Q: The target is tubulin-specific chaperone A from Arthropoda.

Target sequence: MADPRVRQIFIKSGVVKRYAKEKISYEKEAEKEKQRLEKFRRENRDEHDIKKQEEVIQENLMMIPDCQRKLRAAYDELNDMLKNEKDLEEKDEYIKAKDVLKEAEPELA

Starting binder: QTSEEIFAEVVATLREMRRRIDASPSPAVLRMEALDFEIRALNAAADDPELYDRIEEASDRIL

The predicted pose of the binder on its target:
Amino acid sequence: MADPRVRQIFIKSGVVKRYAKEKISYEKEAEKEKQRLEKFRRENRDEHDIKKQEEVIQENLMMIPDCQRKLRAAYDELNDMLKNEKDLEEKDEYIKAKDVLKEAEPELA
Amino acid sequence: QTSEEIFAEVVATLREMRRRIDASPSPAVLRMEALDFEIRALNAAADDPELYDRIEEASDRIL
Repeated sequence: MADPRVRQIFIKSGVVKRYAKEKISYEKEAEKEKQRLEKFRRENRDEHDIKKQEEVIQENLMMIPDCQRKLRAAYDELNDMLKNEKDLEEKDEYIKAKDVLKEAEPELA
Repeated sequence: QTSEEIFAEVVATLREMRRRIDASPSPAVLRMEALDFEIRALNAAADDPELYDRIEEASDRIL
């Protein structure tokens, strides 16, 4: 088994990566559903269809803050670990974790 | 349990989750449940890089 610290860096990198991807996915889905709502309105779709589509959009939007909180927690955890384990800075997992943090940083906003 | 058996079970679960998401009129919570499962499956495979990569690729394709 590899060094437990290296293993934890690897695991935490994966968590950051997946939460960042999921936040983007919720944002993309919300945008797609807004475009669908605009289409429904242009087509004079029934009031029930319009209302349901609005609910779908809201449900997606409500998940983004929760996903972002989880991403921030995971990001901070990994970042703190890298600061505390600078001895490992030449390890592949450490280098990849820095890249993961860099790529995830825009999703913290 | 072999890595091939683990992979097959993870894929079957991911496909079931995809089916539930596609069938749901409001899938947002189901997407988070799928993410939680994916993270657990990836963490369980952390010591087997080949299995880890296969699970990650399958999850990206399915979900």

A: Every structure and every effect on binding here is a computational prediction, not a measurement.

Q: Does the binder mutation R31F tend to improve or spoil binding?

A: It is predicted to spoil it badly. R31, on the binder's second helix, lies against target Y26 and forms a salt bridge with target E29. Phenylalanine could in principle sit beside a tyrosine, but it cannot replace the charge pairing. That may be the cost, though the variant cannot be placed reliably on the target. The starting design remains the parent, the best design so far, on which each step builds.

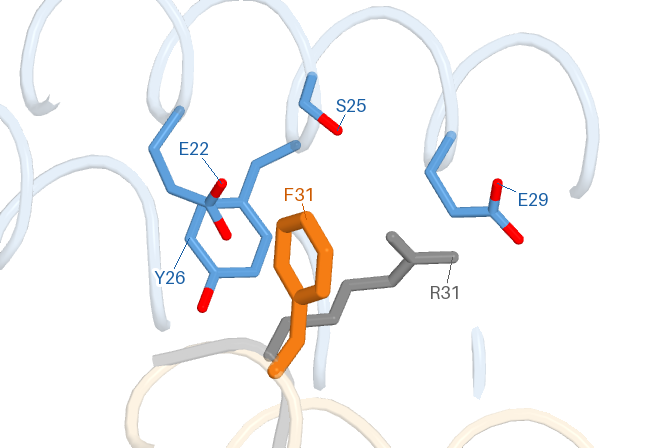
R31F overlaid on the parent's pose, with the old side chain gray, the new one orange, and target E22, S25, Y26 and E29 blue. Dashes in these pictures mark polar contacts in a single prediction; the description keeps to bonds found in a majority of the models.

Q: Were the binder to carry S26P/A28L, how would it fare against the parent?

A: Likely far worse. Binder S26, in the loop before helix 2, hydrogen-bonds to target E59, and proline has no hydroxyl to do so. At the start of that helix, leucine reaches target M62 and M63 but gives up A28's backbone hydrogen bond to target Y26. Either lost bond could matter.

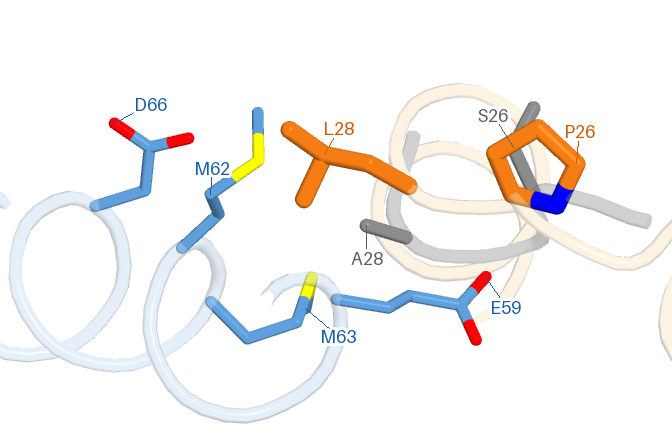
S26P/A28L near target E59, M62, M63 and D66, with the parent overlaid on the new pose.

Q: Where does M32H/D47G land relative to the parent?

A: Below it, by prediction. Binder M32, on helix 2, nestles among target Y26, M63 and C67. Histidine adds hydrogen bonds to target Y26 and D66 but loses C67, so polar bonds may be a poor exchange for a flexible, nonpolar fit. In the loop after helix 2, glycine also removes D47's salt bridge to target R7, which could equally explain the drop.

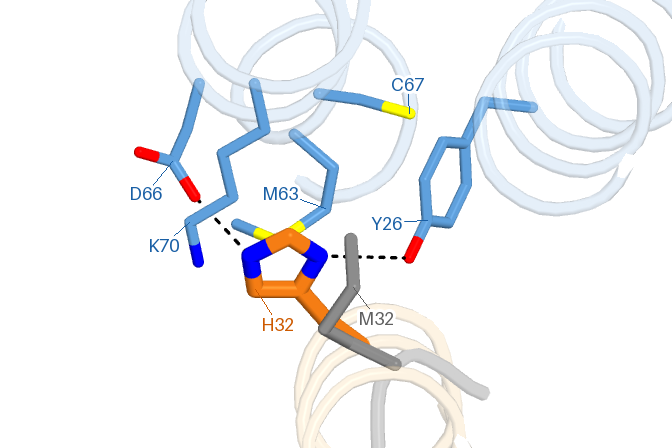
M32H with target Y26, M63, D66, C67 and K70.

Q: Does A28I/Y52H tend to help or hurt binding?

A: It is expected to hurt. Isoleucine spreads over target Y26, E59, N60 and M63, yet lacks alanine's backbone hydrogen bond to Y26. On helix 3, binder Y52 rests against target F10, whereas histidine touches target I11 and hydrogen-bonds to R7. Bulk at position 28 and the lost aromatic contact are both plausible causes.

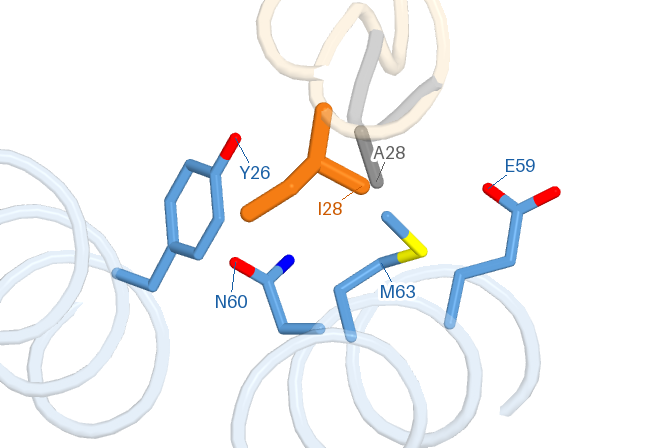
A28I with target Y26, E59, N60 and M63.

Q: How would a binder carrying P25V/S26R fare?

A: Likely far worse than the parent, with no dependable bound arrangement to inspect. In the parent's loop, P25 just grazes target K52 and V56, while S26 bonds to target E59. Valine removes proline's backbone restraint, and arginine is much longer than serine, so the pair may upset the approach into helix 2.

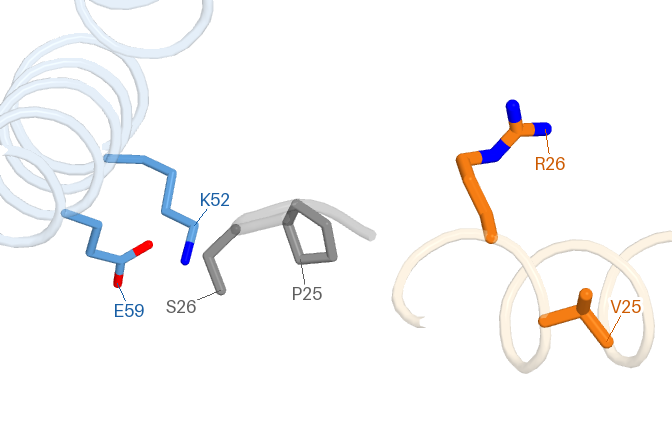
P25V/S26R overlaid on the parent's pose, near target K52 and E59.

Q: Where does E56F/D60N land?

A: Far below the parent in the predictions. Both acids sit on binder helix 3, where E56 forms salt bridges with target K17 and R18, and D60 with target R18 and K21. Phenylalanine merely leans on R18, and asparagine hardly reaches it. This positive patch appears to want negative charge opposite it, though the step cannot say which acid matters more.

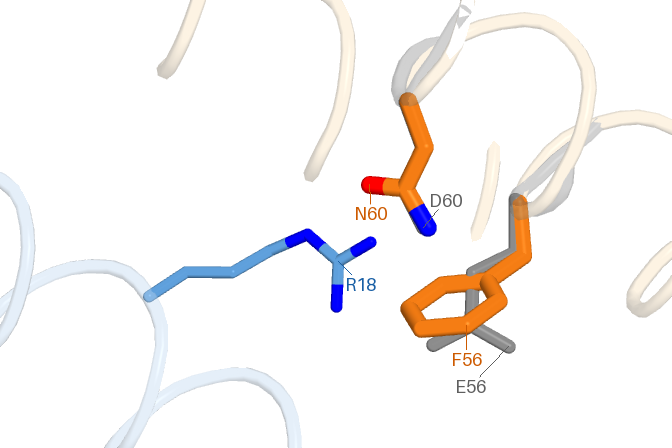
E56F/D60N beside target R18, with the parent overlaid on the new pose.

Q: Does L35H/A46Q improve binding or spoil it?

A: As modelled, it does neither, so it is not carried forward. Binder L35, midway along helix 2, touches target R18, Y19 and E22, while histidine keeps only E22. In the following loop, A46 meets target F10 and I11. Glutamine keeps I11 and hydrogen-bonds to target Q8 and, through the backbone, R7. Gains may offset losses, or both mutations may be mild.

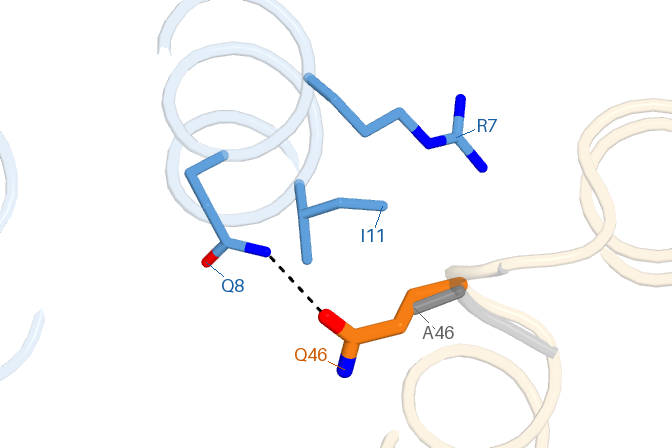
A46Q near target R7, Q8 and I11, with the parent overlaid on the new pose.

Q: Were the binder to carry P25R/M32K, how would it do?

A: Likely worse than the parent. Arginine at loop position 25 makes firmer contact with target K52 than proline does, bringing like charges together. Lysine at 32 similarly sits near target K70 and loses methionine's close fit against target Y26 and C67. Repulsion at either site could contribute, as could the poorer nonpolar fit.

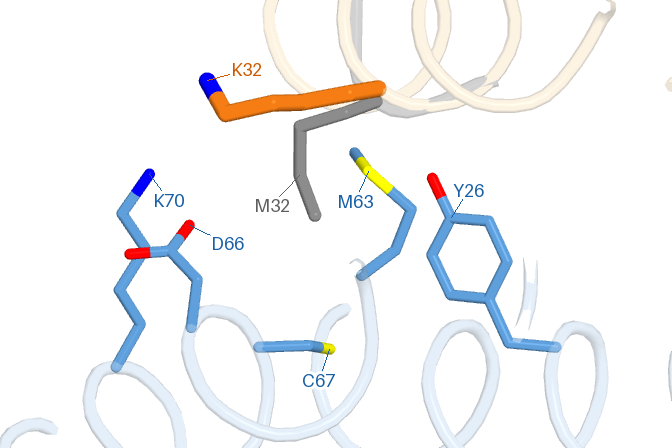
M32K with target Y26, M63, D66, C67 and K70.

Q: Where does D36I/Y52K stand against the parent?

A: It is predicted to fall far below it. Binder D36, on helix 2, only brushes target Y19, and isoleucine does little more near Y19 and K70. Lysine at 52 still touches target F10, as tyrosine does. Binder L42 and D47 ease away from target R18 and R7, but the contacts do not really explain so large a drop.

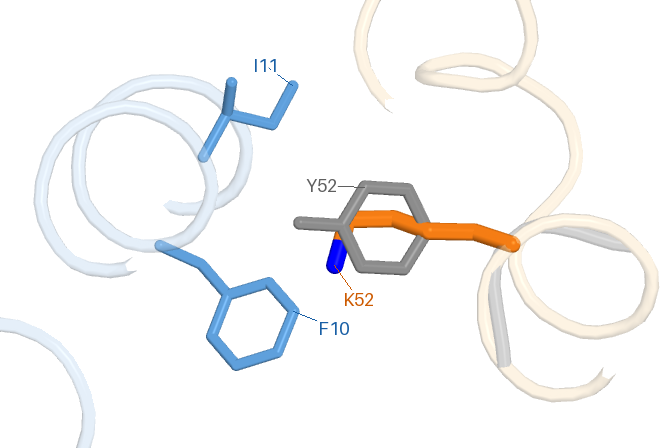
Y52K near target F10 and I11, with the parent overlaid on the new pose.

Q: Does I39E tend to improve or spoil binding?

A: It is computed to spoil it severely. Binder I39, on helix 2, lies against target R18 and Y19. Glutamate trades that fit for a hydrogen bond to Y19, and neighboring binder E38 loses its salt bridge to R18. An acid near arginine can look attractive, but arginine's hydrocarbon stem and tyrosine's ring probably form a surface better suited to a nonpolar partner.

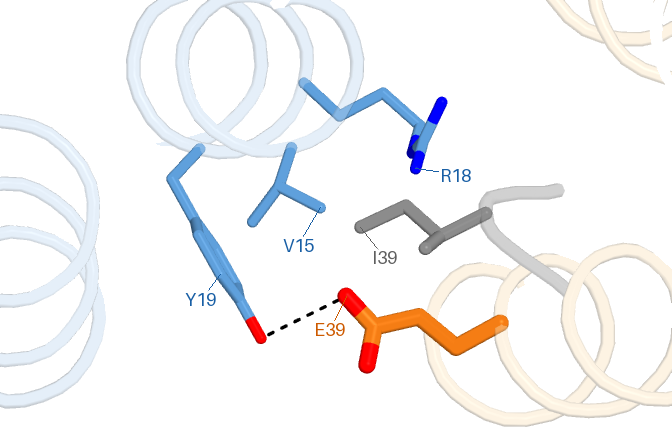
I39E with target V15, R18 and Y19.

Q: How would the binder fare with A28G?

A: Likely on par with the parent, so alanine stays. Without the methyl group, the side-chain contacts with target E59 and M63 go, but glycine keeps the backbone hydrogen bond to target Y26 and adds one to E59. Binder M32 loses its hold on Y26, while binder R31 gains a salt bridge to target E22. The methyl itself seems dispensable.

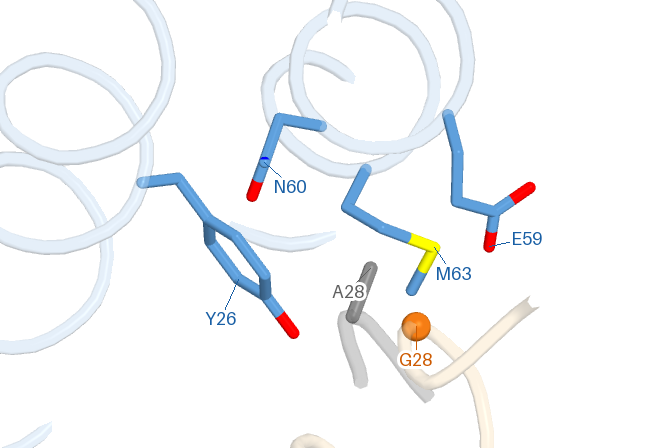
A28G with target Y26, E59, N60 and M63.

Q: Where does S26T/L42P land?

A: Far below the parent, as predicted. Threonine retains a hydroxyl, yet fails to make serine's hydrogen bond to target E59. Binder L42 touches target R18, whereas proline has no lasting target contact. Proline also lacks the backbone NH that a helix uses for hydrogen bonding, so it may distort helix 2, although its effect is not isolated here.

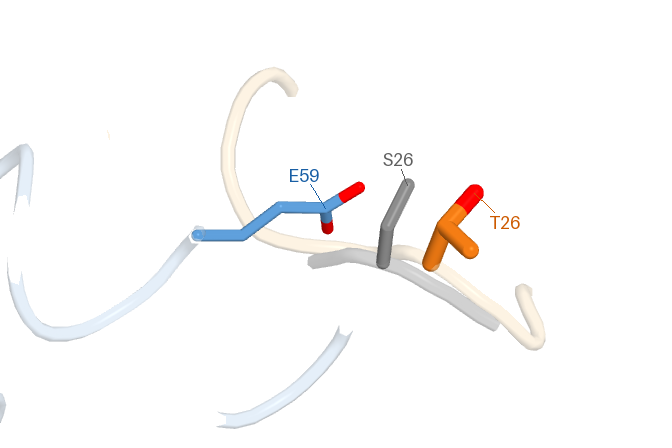
S26T beside target E59.

Q: Does V29R/D53E tend to help or hurt binding?

A: It is predicted to help, and this variant becomes the parent. Binder V29, early in helix 2, scarcely reaches target M63, while the longer arginine settles against it. Its charge may also suit nearby target D66, though no salt bridge appears. Position 53, on helix 3, has no persistent target contact with either acid. Elsewhere, binder A46 gains a backbone hydrogen bond to target R7 and binder P49 moves against R7, while binder R31 draws away from target Y26. Arginine is the more visible candidate, but neither mutation can take the credit alone.

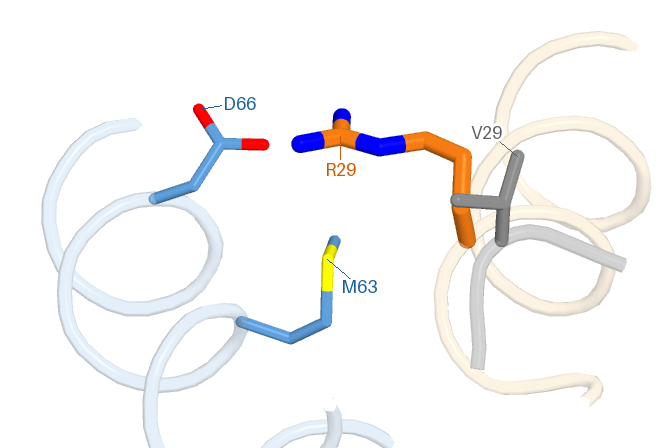
V29R with target M63 and D66.

Q: Were this parent to carry D36W/I39W, how would it fare?

A: Likely far worse, and no trustworthy complex emerges. In the current parent, D36 hydrogen-bonds to target Y19 and forms a salt bridge with target K70, while I39 fits against target V15, R18 and Y19. Tryptophans a helical turn apart remove the charge pair and probably overcrowd this face. Being hydrophobic may not be enough if the size is unsuitable.

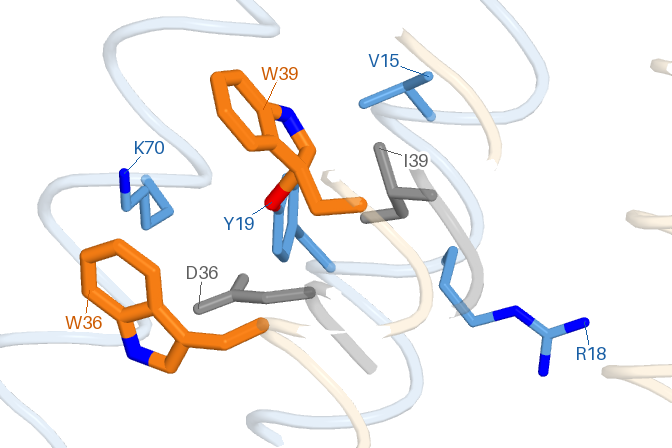
D36W/I39W with target V15, R18, Y19 and K70.

Q: Where does N43E land relative to the parent?

A: Above it in the predictions, so it joins V29R/D53E in the new parent. Binder N43, late in helix 2, only skims target I11 and V15. Glutamate lies against V15 and forms a salt bridge with target K12. The gain belongs to this mutation alone, plausibly because the extra length supplies contact while delivering a negative charge to the lysine.

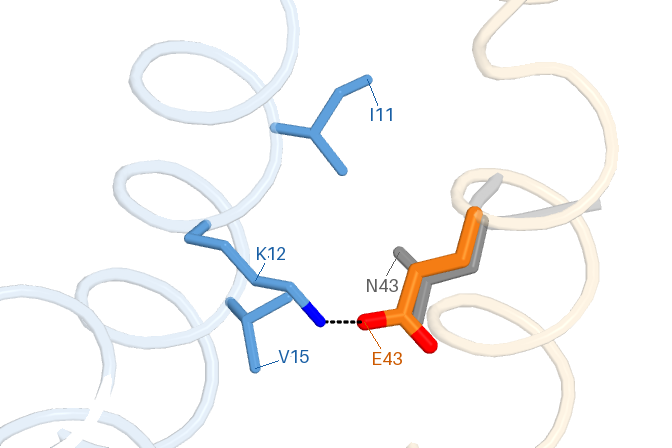
N43E with target I11, K12 and V15.

Q: Does E56D improve or spoil binding?

A: It seems to do neither in the predictions, and E56 is kept. Aspartate is shorter by a methylene group but still makes the salt bridge from helix 3 to target R18. This suggests that charge matters more than exact reach here.

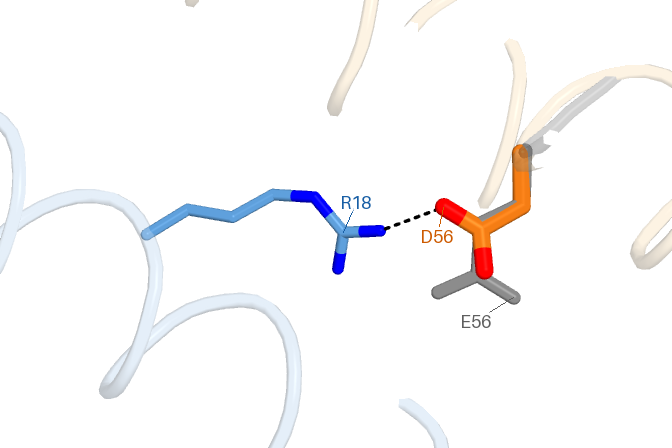
E56D beside target R18.

Q: How would a binder with A28N/R31E fare?

A: Likely far worse than the parent, with its placement on the target left uncertain. Binder A28 sits against target E59 and N60 and has its backbone bond to Y26, so asparagine may crowd the site. Binder R31 now makes only glancing contact with target E22 and Y26, but reversing its charge would put an acid near target E22 and E29. Crowding, repulsion or both could be responsible.

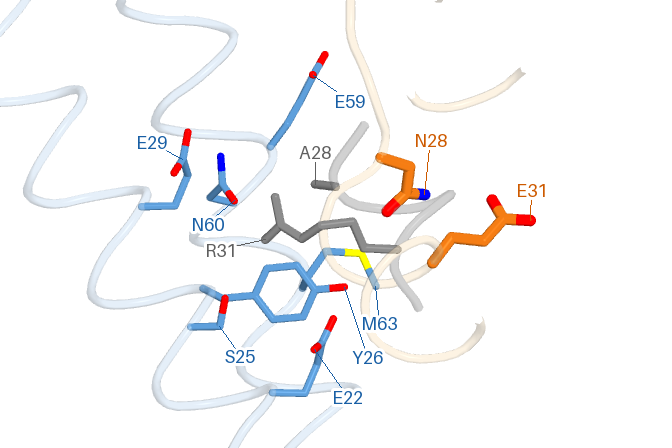
A28N/R31E overlaid on the parent's pose, near target E22, S25, Y26, E29, E59, N60 and M63.

Q: Which design comes out best overall?

A: The one carrying V29R/N43E/D53E. It is predicted to be far better than the starting binder, with a confidently modelled interface.

Final sequence: QTSEEIFAEVVATLREMRRRIDASPSPARLRMEALDFEIRALEAAADDPELYERIEEASDRIL

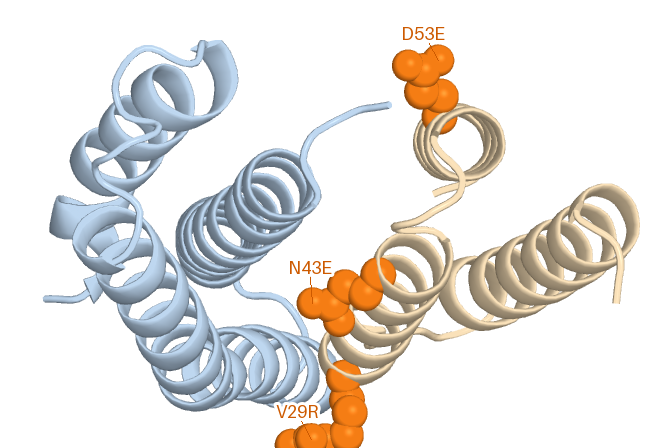
The final complex, with the target pale blue, the binder pale orange, and side chains that differ from the start as orange spheres.

Q: What does this target want from a binder?

A: The predictions favor an interface carried by binder helix 2, with moderately sized nonpolar side chains at its center: M32 against target Y26, M63 and C67, and I39 against target V15, R18 and Y19. Binder L35 lies between them and may be more tolerant.

Around that center, they favor acids facing the target's positive residues: binder D36 opposite K70, E38 and either acid at 56 opposite R18, and E43 opposite K12, the best isolated gain. At one end, they favor binder S26 for its bond to target E59, alanine or glycine at 28, and arginine at 31 and at 29, the latter supported only together with D53E. At the other, binder A46, P49 and Y52 cover target R7, F10 and I11.

They disfavor an acid at binder position 39 and phenylalanine at 31. Paired mutations also suggest avoiding bulk at 28, tryptophans at 36 and 39, polar replacements for M32, proline within helix 2, positive charges beside target K52 or K70, and neutralizing the acids that face target R18.